# Designing a minibinder against a PsbP C-terminal domain-containing protein

The target is a PsbP C-terminal domain-containing protein from the Bacteroidota/Chlorobiota group.

Target sequence: MNTAKTILFFLILIIHNLVYGQSQSTNSEKDKIQLSDWKSLQKDEFTIKYPSNWDLDESGRMGTSFYLFSQLSDKDDIFRENINLVIQDLKGYDLTLDEYVEISEKQIKSLFYNVQVSLNDRIREGTTEYQKVIYSGEKGTLHLKFEQCYWVIGDKAFVLTLTCEENEFDNYQSIGESIFDTFEIK

Starting binder sequence: GLEEVLIKAEKSIEKIGEEIIDEIKKRNGGKLEYDKEESLELIDEKVEEFIEKNASGLSDEDKEAVKIFLQINLEIYVQNLTLLFQPK

Every structure here, and every gain, loss or lack of change in binding, is computed rather than measured.

## Candidate 1

Do serine in place of the binder's Phe69 and threonine in place of its Gln79 favour binding or disfavour it?

Prediction: They disfavour it, so the starting design stays. Both positions lie in the binder's third helix. Phe69 rests against target Met62, whereas serine makes no lasting contact. Gln79 hydrogen-bonds to target Gln107 and Ser110, while the shorter threonine reaches only Gln107. Either loss could be responsible.

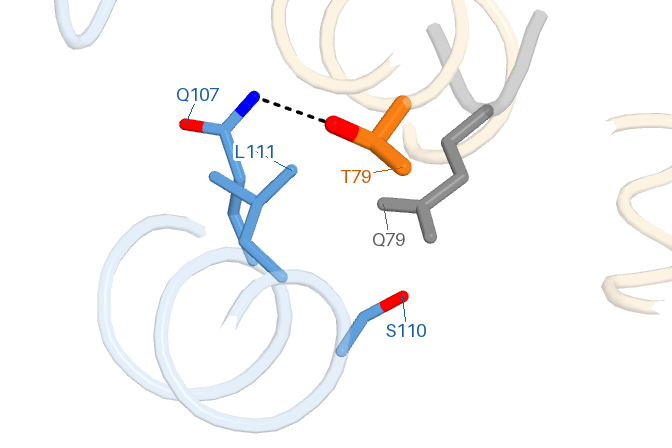
Threonine in place of binder Gln79 near target Gln107, Ser110 and Leu111, with the old side chain gray, the new one orange and target residues blue. These views use one predicted model apiece and draw its polar contacts as dashes; the description keeps to bonds found in a majority of the models.

## Candidate 2

What is glutamine in place of the binder's Leu6 likely to do to binding?

Prediction: Likely enhance it. Leu6, in the first helix, has no consistent contact with the target, and glutamine only grazes target Leu13. So light a touch does not explain the gain. Gln6 is carried forward in the best design so far.

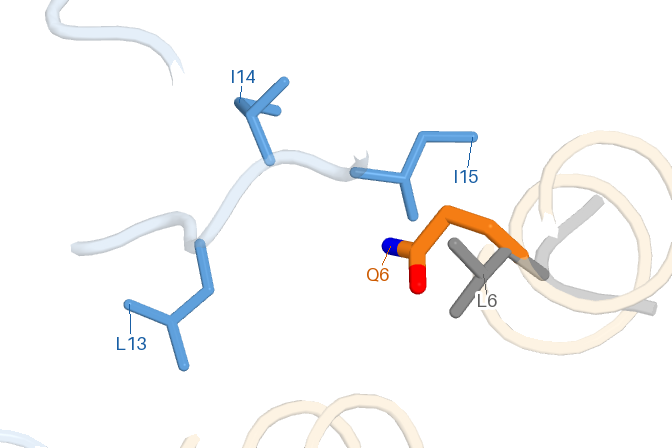
Glutamine in place of binder Leu6, with target Leu13, Ile14 and Ile15.

## Candidate 3

Would arginine in place of the binder's Glu75 disrupt binding?

Prediction: Yes, severely, and the mutation is dropped. From the third helix, Glu75 lies against target Leu111 and forms a salt bridge with target Lys139. Arginine would put a positive charge beside that lysine, a plausible source of repulsion. The variant cannot be placed reliably on the target, so its contacts are unknown.

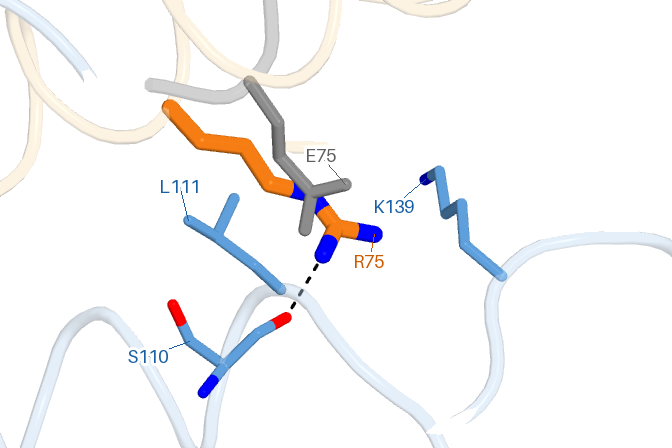
Arginine in place of binder Glu75, with target Ser110, Leu111 and Lys139.

## Candidate 4

In brief, what follows for binding from glutamine in place of the binder's Tyr34 and leucine in place of its Asn73?

Prediction: Steep decline, and neither is kept. Tyr34, in a loop, brushes target Ser110, and glutamine loses that contact. In the third helix, leucine sits against target Met62 just as Asn73 does, but its side chain cannot form hydrogen bonds. Binder Ile76 also loses its packing with target Gln107. The cost cannot be assigned to either mutation alone.

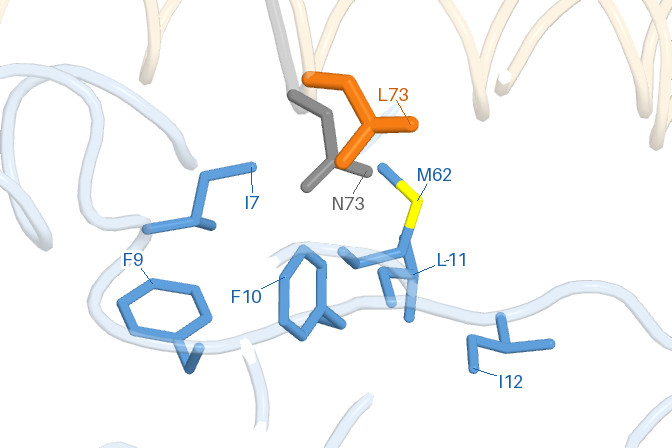
Leucine in place of binder Asn73, with target Ile7, Phe9 through Ile12, and Met62.

## Candidate 5

Weaker or stronger: the binder with tyrosine in place of Glu10?

Prediction: Much weaker, so Glu10 stays. This first-helix glutamate forms a salt bridge with target Arg61 and packs against Met62, both in a loop. Tyrosine lies against target Ile14 and Arg61 but offers no negative charge.

The binder shifts: its Gln79 picks up target Leu111, but Phe69 leaves target Met62, and Ile76 and Gln79 lose their contacts with target Gln107. Glutamate's charge and fit together may help hold the binder in position.

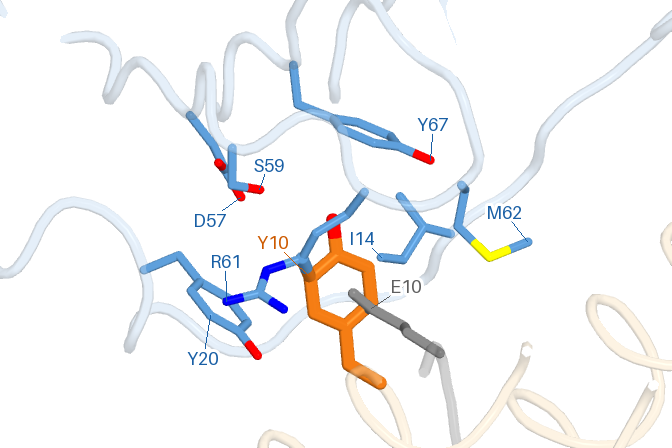
Tyrosine in place of binder Glu10, with target residues including Ile14, Arg61 and Met62.

## Candidate 6

Do lysine in place of the binder's Gln6 and asparagine in place of its Lys88 favour binding or disfavour it?

Prediction: They strongly disfavour it, and both are discarded. Where Gln6 only skims target Leu13, lysine hydrogen-bonds to the backbone of target Ile15 and lies against His16. At the binder's tail, asparagine gives up the salt bridge between Lys88 and target Glu99. The binder also moves on the target. The lost charge pair or the shift may outweigh the new contacts, but the mutations are not tested separately.

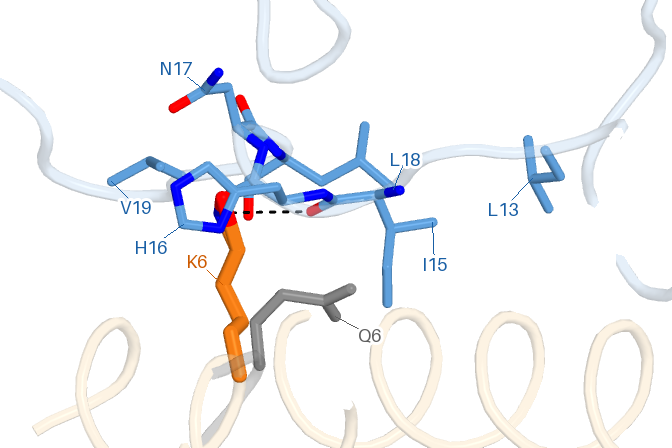
Lysine in place of binder Gln6, with target Leu13 and Ile15 through Val19.

## Candidate 7

What is arginine in place of the binder's Gln71 likely to do to binding?

Prediction: Likely diminish it, so Gln71 remains. At this third-helix position, both side chains make only glancing contact with target Lys139. Binder Ala65 gains packing with target Ile15, so the contacts do not account for the decline. Repulsion between arginine and the nearby lysine is one possibility.

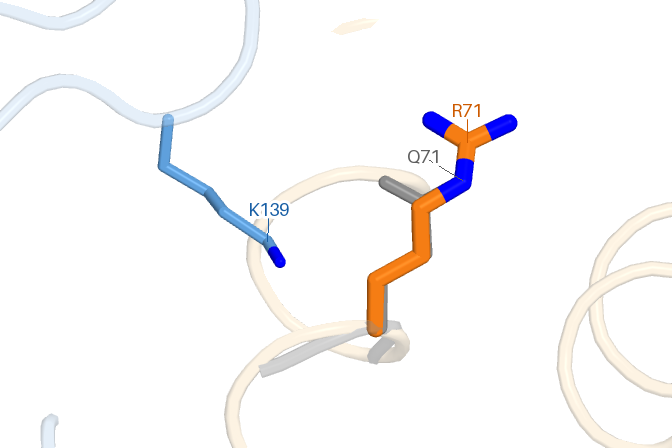
Arginine in place of binder Gln71, with target Lys139.

## Candidate 8

Would alanine in place of the binder's Glu64 and glycine in place of its Ile72 disrupt binding?

Prediction: Yes, badly, and the pair is set aside. Both sit in the third helix. Alanine loses the light contact Glu64 makes with target Gly140 and Thr141. Ile72 packs against target Lys139, whereas glycine only grazes it and Leu111.

Hydrogen bonds also vanish from binder Lys36 to the target Ser110 backbone and from binder Gln79 to target Gln107. Glycine removes nonpolar surface and tends to destabilize helices, making it a reasonable suspect, though alanine may contribute.

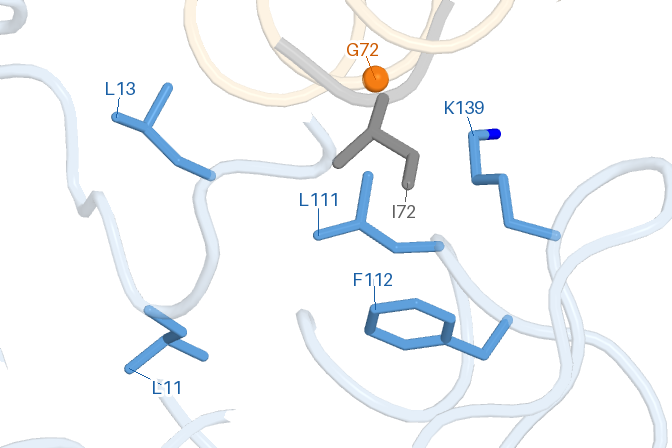
Glycine in place of binder Ile72, with target Leu11, Leu13, Leu111, Phe112 and Lys139.

## Candidate 9

In brief, how does binding respond to leucine in place of the binder's Glu10 and methionine in place of its Asn80?

Prediction: Sharp decline, and neither is retained. Leucine cannot reproduce the salt bridge from Glu10 to target Arg61. Methionine, late in the third helix, is a poor substitute for Asn80 as a hydrogen-bond partner of target Gln107. Either loss could matter, but no dependable bound arrangement emerges to show what happens.

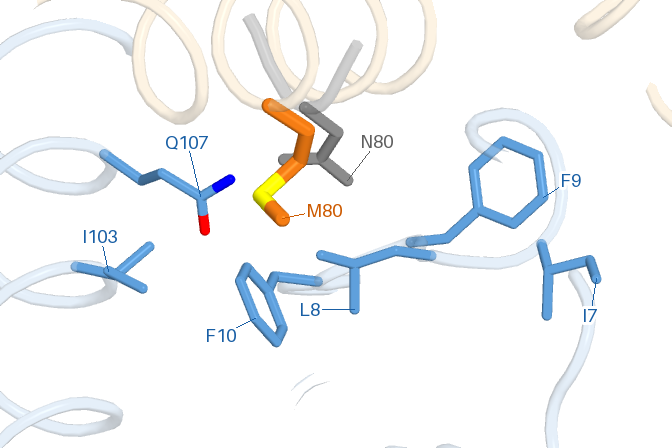
Methionine in place of binder Asn80, with target Ile7 through Phe10, Ile103 and Gln107.

## Candidate 10

Weaker or stronger: the binder with serine in place of Glu75?

Prediction: Weaker, so Glu75 stays. Serine loses the salt bridge to target Lys139 and scarcely reaches Leu111. Binder Asn80 gains contact with target Phe9, but Lys36 loses its bond to the target Ser110 backbone and Ile76 its packing with target Gln107. Removing the charge costs less than reversing it in candidate 3, which suggests that this site prefers an acidic side chain.

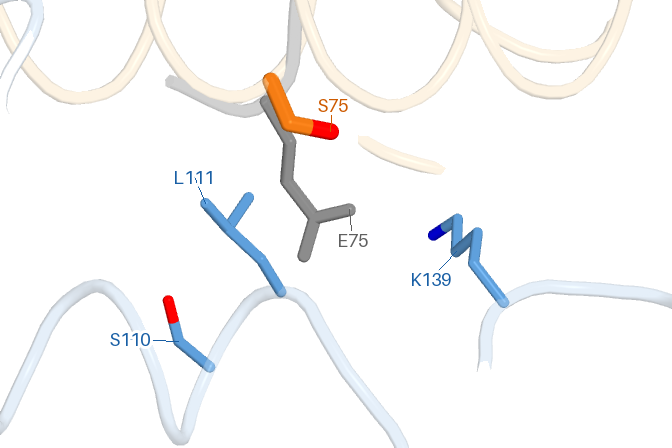
Serine in place of binder Glu75, with target Ser110, Leu111 and Lys139.

## Candidate 11

Do aspartate in place of the binder's Glu10 and tyrosine in place of its Phe85 favour binding or disfavour it?

Prediction: They heavily disfavour it, and both are dropped. Aspartate keeps the charge that pairs with target Arg61 but is one carbon shorter. Phe85, at the end of the third helix, nestles among target Tyr93, Leu95, Tyr100 and Ile103, a largely nonpolar patch that may not welcome a hydroxyl. The variant's placement is too uncertain to reveal contacts, and this pair alone cannot show which mutation matters more.

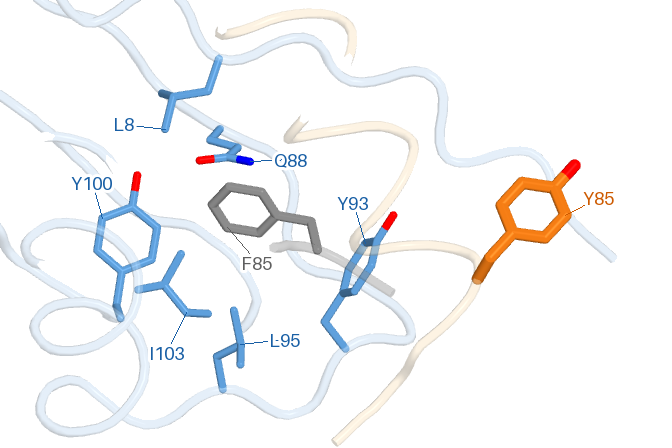
Tyrosine in place of binder Phe85, with the variant overlaid on the earlier design's pose and target residues including Tyr93, Leu95, Tyr100 and Ile103.

## Candidate 12

What is aspartate in place of the binder's Glu3 likely to do to binding?

Prediction: Likely nothing, and the best design so far is unchanged. Glu3, near the start of the first helix, has no stable target contact. Aspartate brushes target His16, Leu18 and Val19, while binder Asn80 gains packing with target Phe9. This position appears peripheral enough to accept either acid.

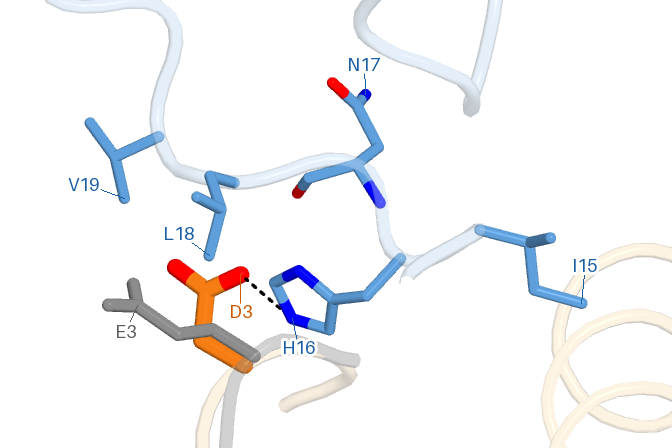
Aspartate in place of binder Glu3, with target Ile15 through Val19.

## Candidate 13

Would tryptophan in place of the binder's Tyr77 and tyrosine in place of its Phe85 disrupt binding?

Prediction: Yes, binding suffers, and neither is kept. In the third helix, Tyr77 makes no lasting contact, while tryptophan reaches target Ala4. Binder Asn80 also gains target Phe9. Tyr85, however, loses the whole patch that phenylalanine occupies: target Tyr93, Leu95, Tyr100 and Ile103. That loss may outweigh the gains, although Tyr85 is never tested alone.

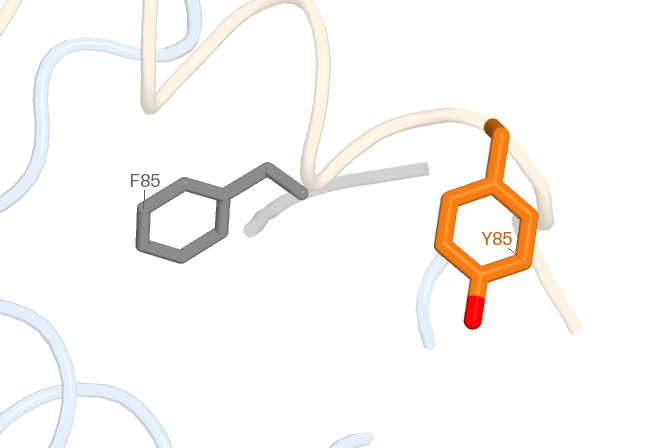
Tyrosine in place of binder Phe85, with the old binder overlaid on the new pose and no target residue near enough to draw.

## Candidate 14

What comes of tyrosine in place of the binder's Leu2 and leucine in place of its Ala65?

Prediction: Improvement. Leu2, at the tip of the first helix, only grazes target Ile15. Tyrosine packs against Ile15 and His16 and hydrogen-bonds to the backbone of target Ile14. In the third helix, Ala65 has no consistent contact, whereas leucine reaches target Ile78 and Leu142.

Both larger side chains seem to use previously spare surface, though their shares of the gain are unknown. Tyr2 and Leu65 join Gln6 in the best design so far.

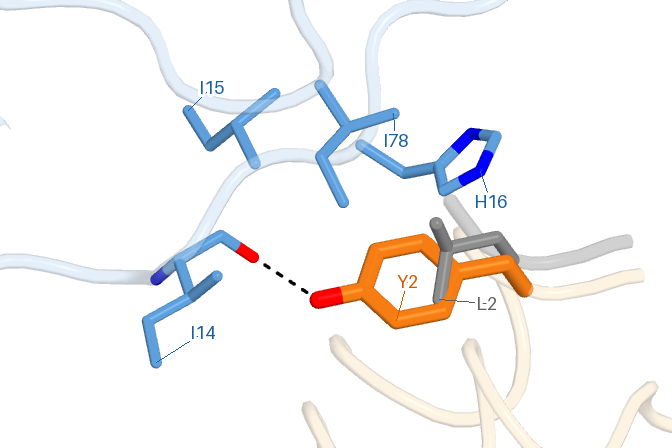
Tyrosine in place of binder Leu2, with target Ile14, Ile15, His16 and Ile78.

## Candidate 15

Weaker or stronger: the binder with alanine in place of Glu61 and valine in place of Ile68?

Prediction: Stronger, and both third-helix mutations are carried forward. Neither glutamate nor alanine at position 61 holds a target contact. Valine preserves the packing of Ile68 against target Ile14, Lys139 and Leu142, giving up Gly140. Binder Glu64 now hydrogen-bonds to the side chain and backbone of target Thr141. The smaller valine may let the helix settle closer, but removing the charge at position 61 could also help.

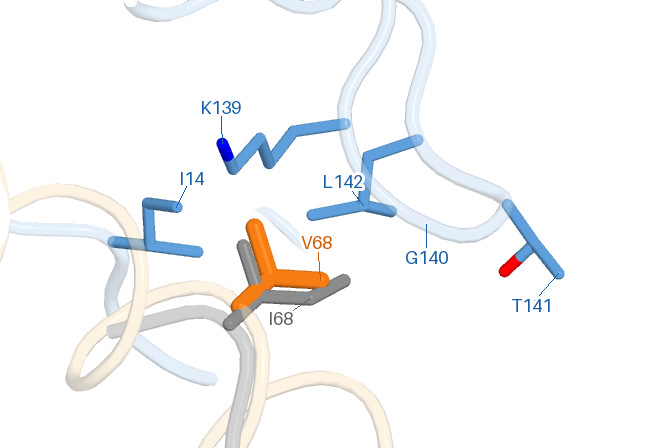
Valine in place of binder Ile68, with target Ile14 and Lys139 through Leu142.

## Candidate 16

Does aspartate in place of the binder's Glu10, this time alone, favour binding or disfavour it?

Prediction: It strongly disfavours it, and Glu10 stays. Aspartate keeps the salt bridge with target Arg61 but loses glutamate's packing against Leu13 and Met62. Binder Ile13 picks up target Met62, yet Tyr2 loses its bond to the target Ile14 backbone, Asp62 its bond to target His16, and Ile72 its contact with target Ile12. Charge alone seems insufficient: glutamate's length probably matters too.

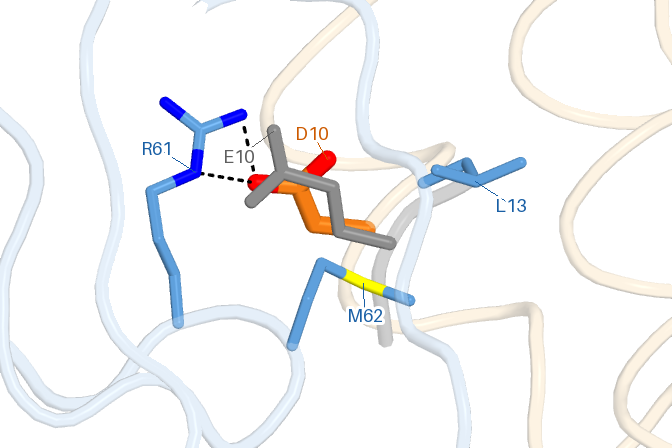
Aspartate in place of binder Glu10, with target Leu13, Arg61 and Met62.

## The best design and what the target wants

Candidate 15 is the best overall. It carries Tyr2, Gln6, Ala61, Leu65 and Val68, has a confidently modelled interface, and is predicted to bind far better than the starting design.

Final binder sequence: GYEEVQIKAEKSIEKIGEEIIDEIKKRNGGKLEYDKEESLELIDEKVEEFIEKNASGLSDADKELVKVFLQINLEIYVQNLTLLFQPK

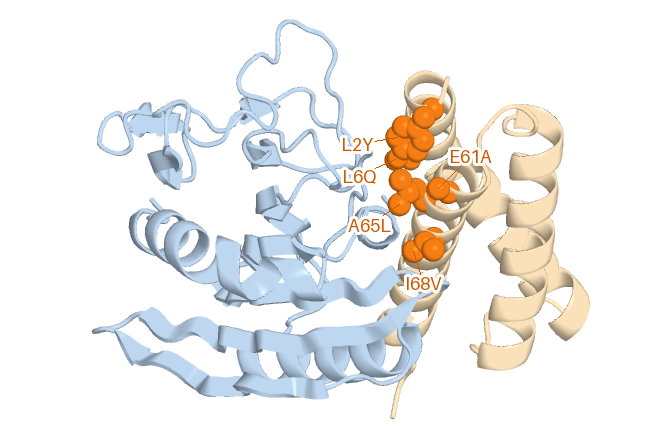
The final complex, with the target pale blue, the binder pale orange and side chains that differ from the start shown as orange spheres.

The predictions favour glutamate at binder position 10, facing target Arg61 and Met62, and at position 75, facing target Lys139 and Leu111. They also favour a nonpolar face along the third helix: Leu65 and Val68 against target Ile14 and Leu142, Phe69 against Met62, Ile72 against Ile12 and Phe112, Ile76 against Leu11 and Leu111, and Phe85 against Tyr93.

Around that face, the favoured design supplies hydrogen bonds. Binder Tyr2 and Asn73 engage the backbone of the target's Ile12 to His16 loop, Glu64 meets target Thr141, and Gln79 and Asn80 meet target Gln107. Binder Tyr34, Lys36 and Gln79 gather at target Ser110. Support for many of these choices comes only from modelled contacts or paired mutations.

The predictions argue against arginine near target Lys139, serine at binder position 75, and replacing Glu10, even with aspartate. Less certainly, they discourage stripping the side chains from Phe69 or Ile72, adding a hydroxyl to Phe85, or making Asn73 or Asn80 nonpolar.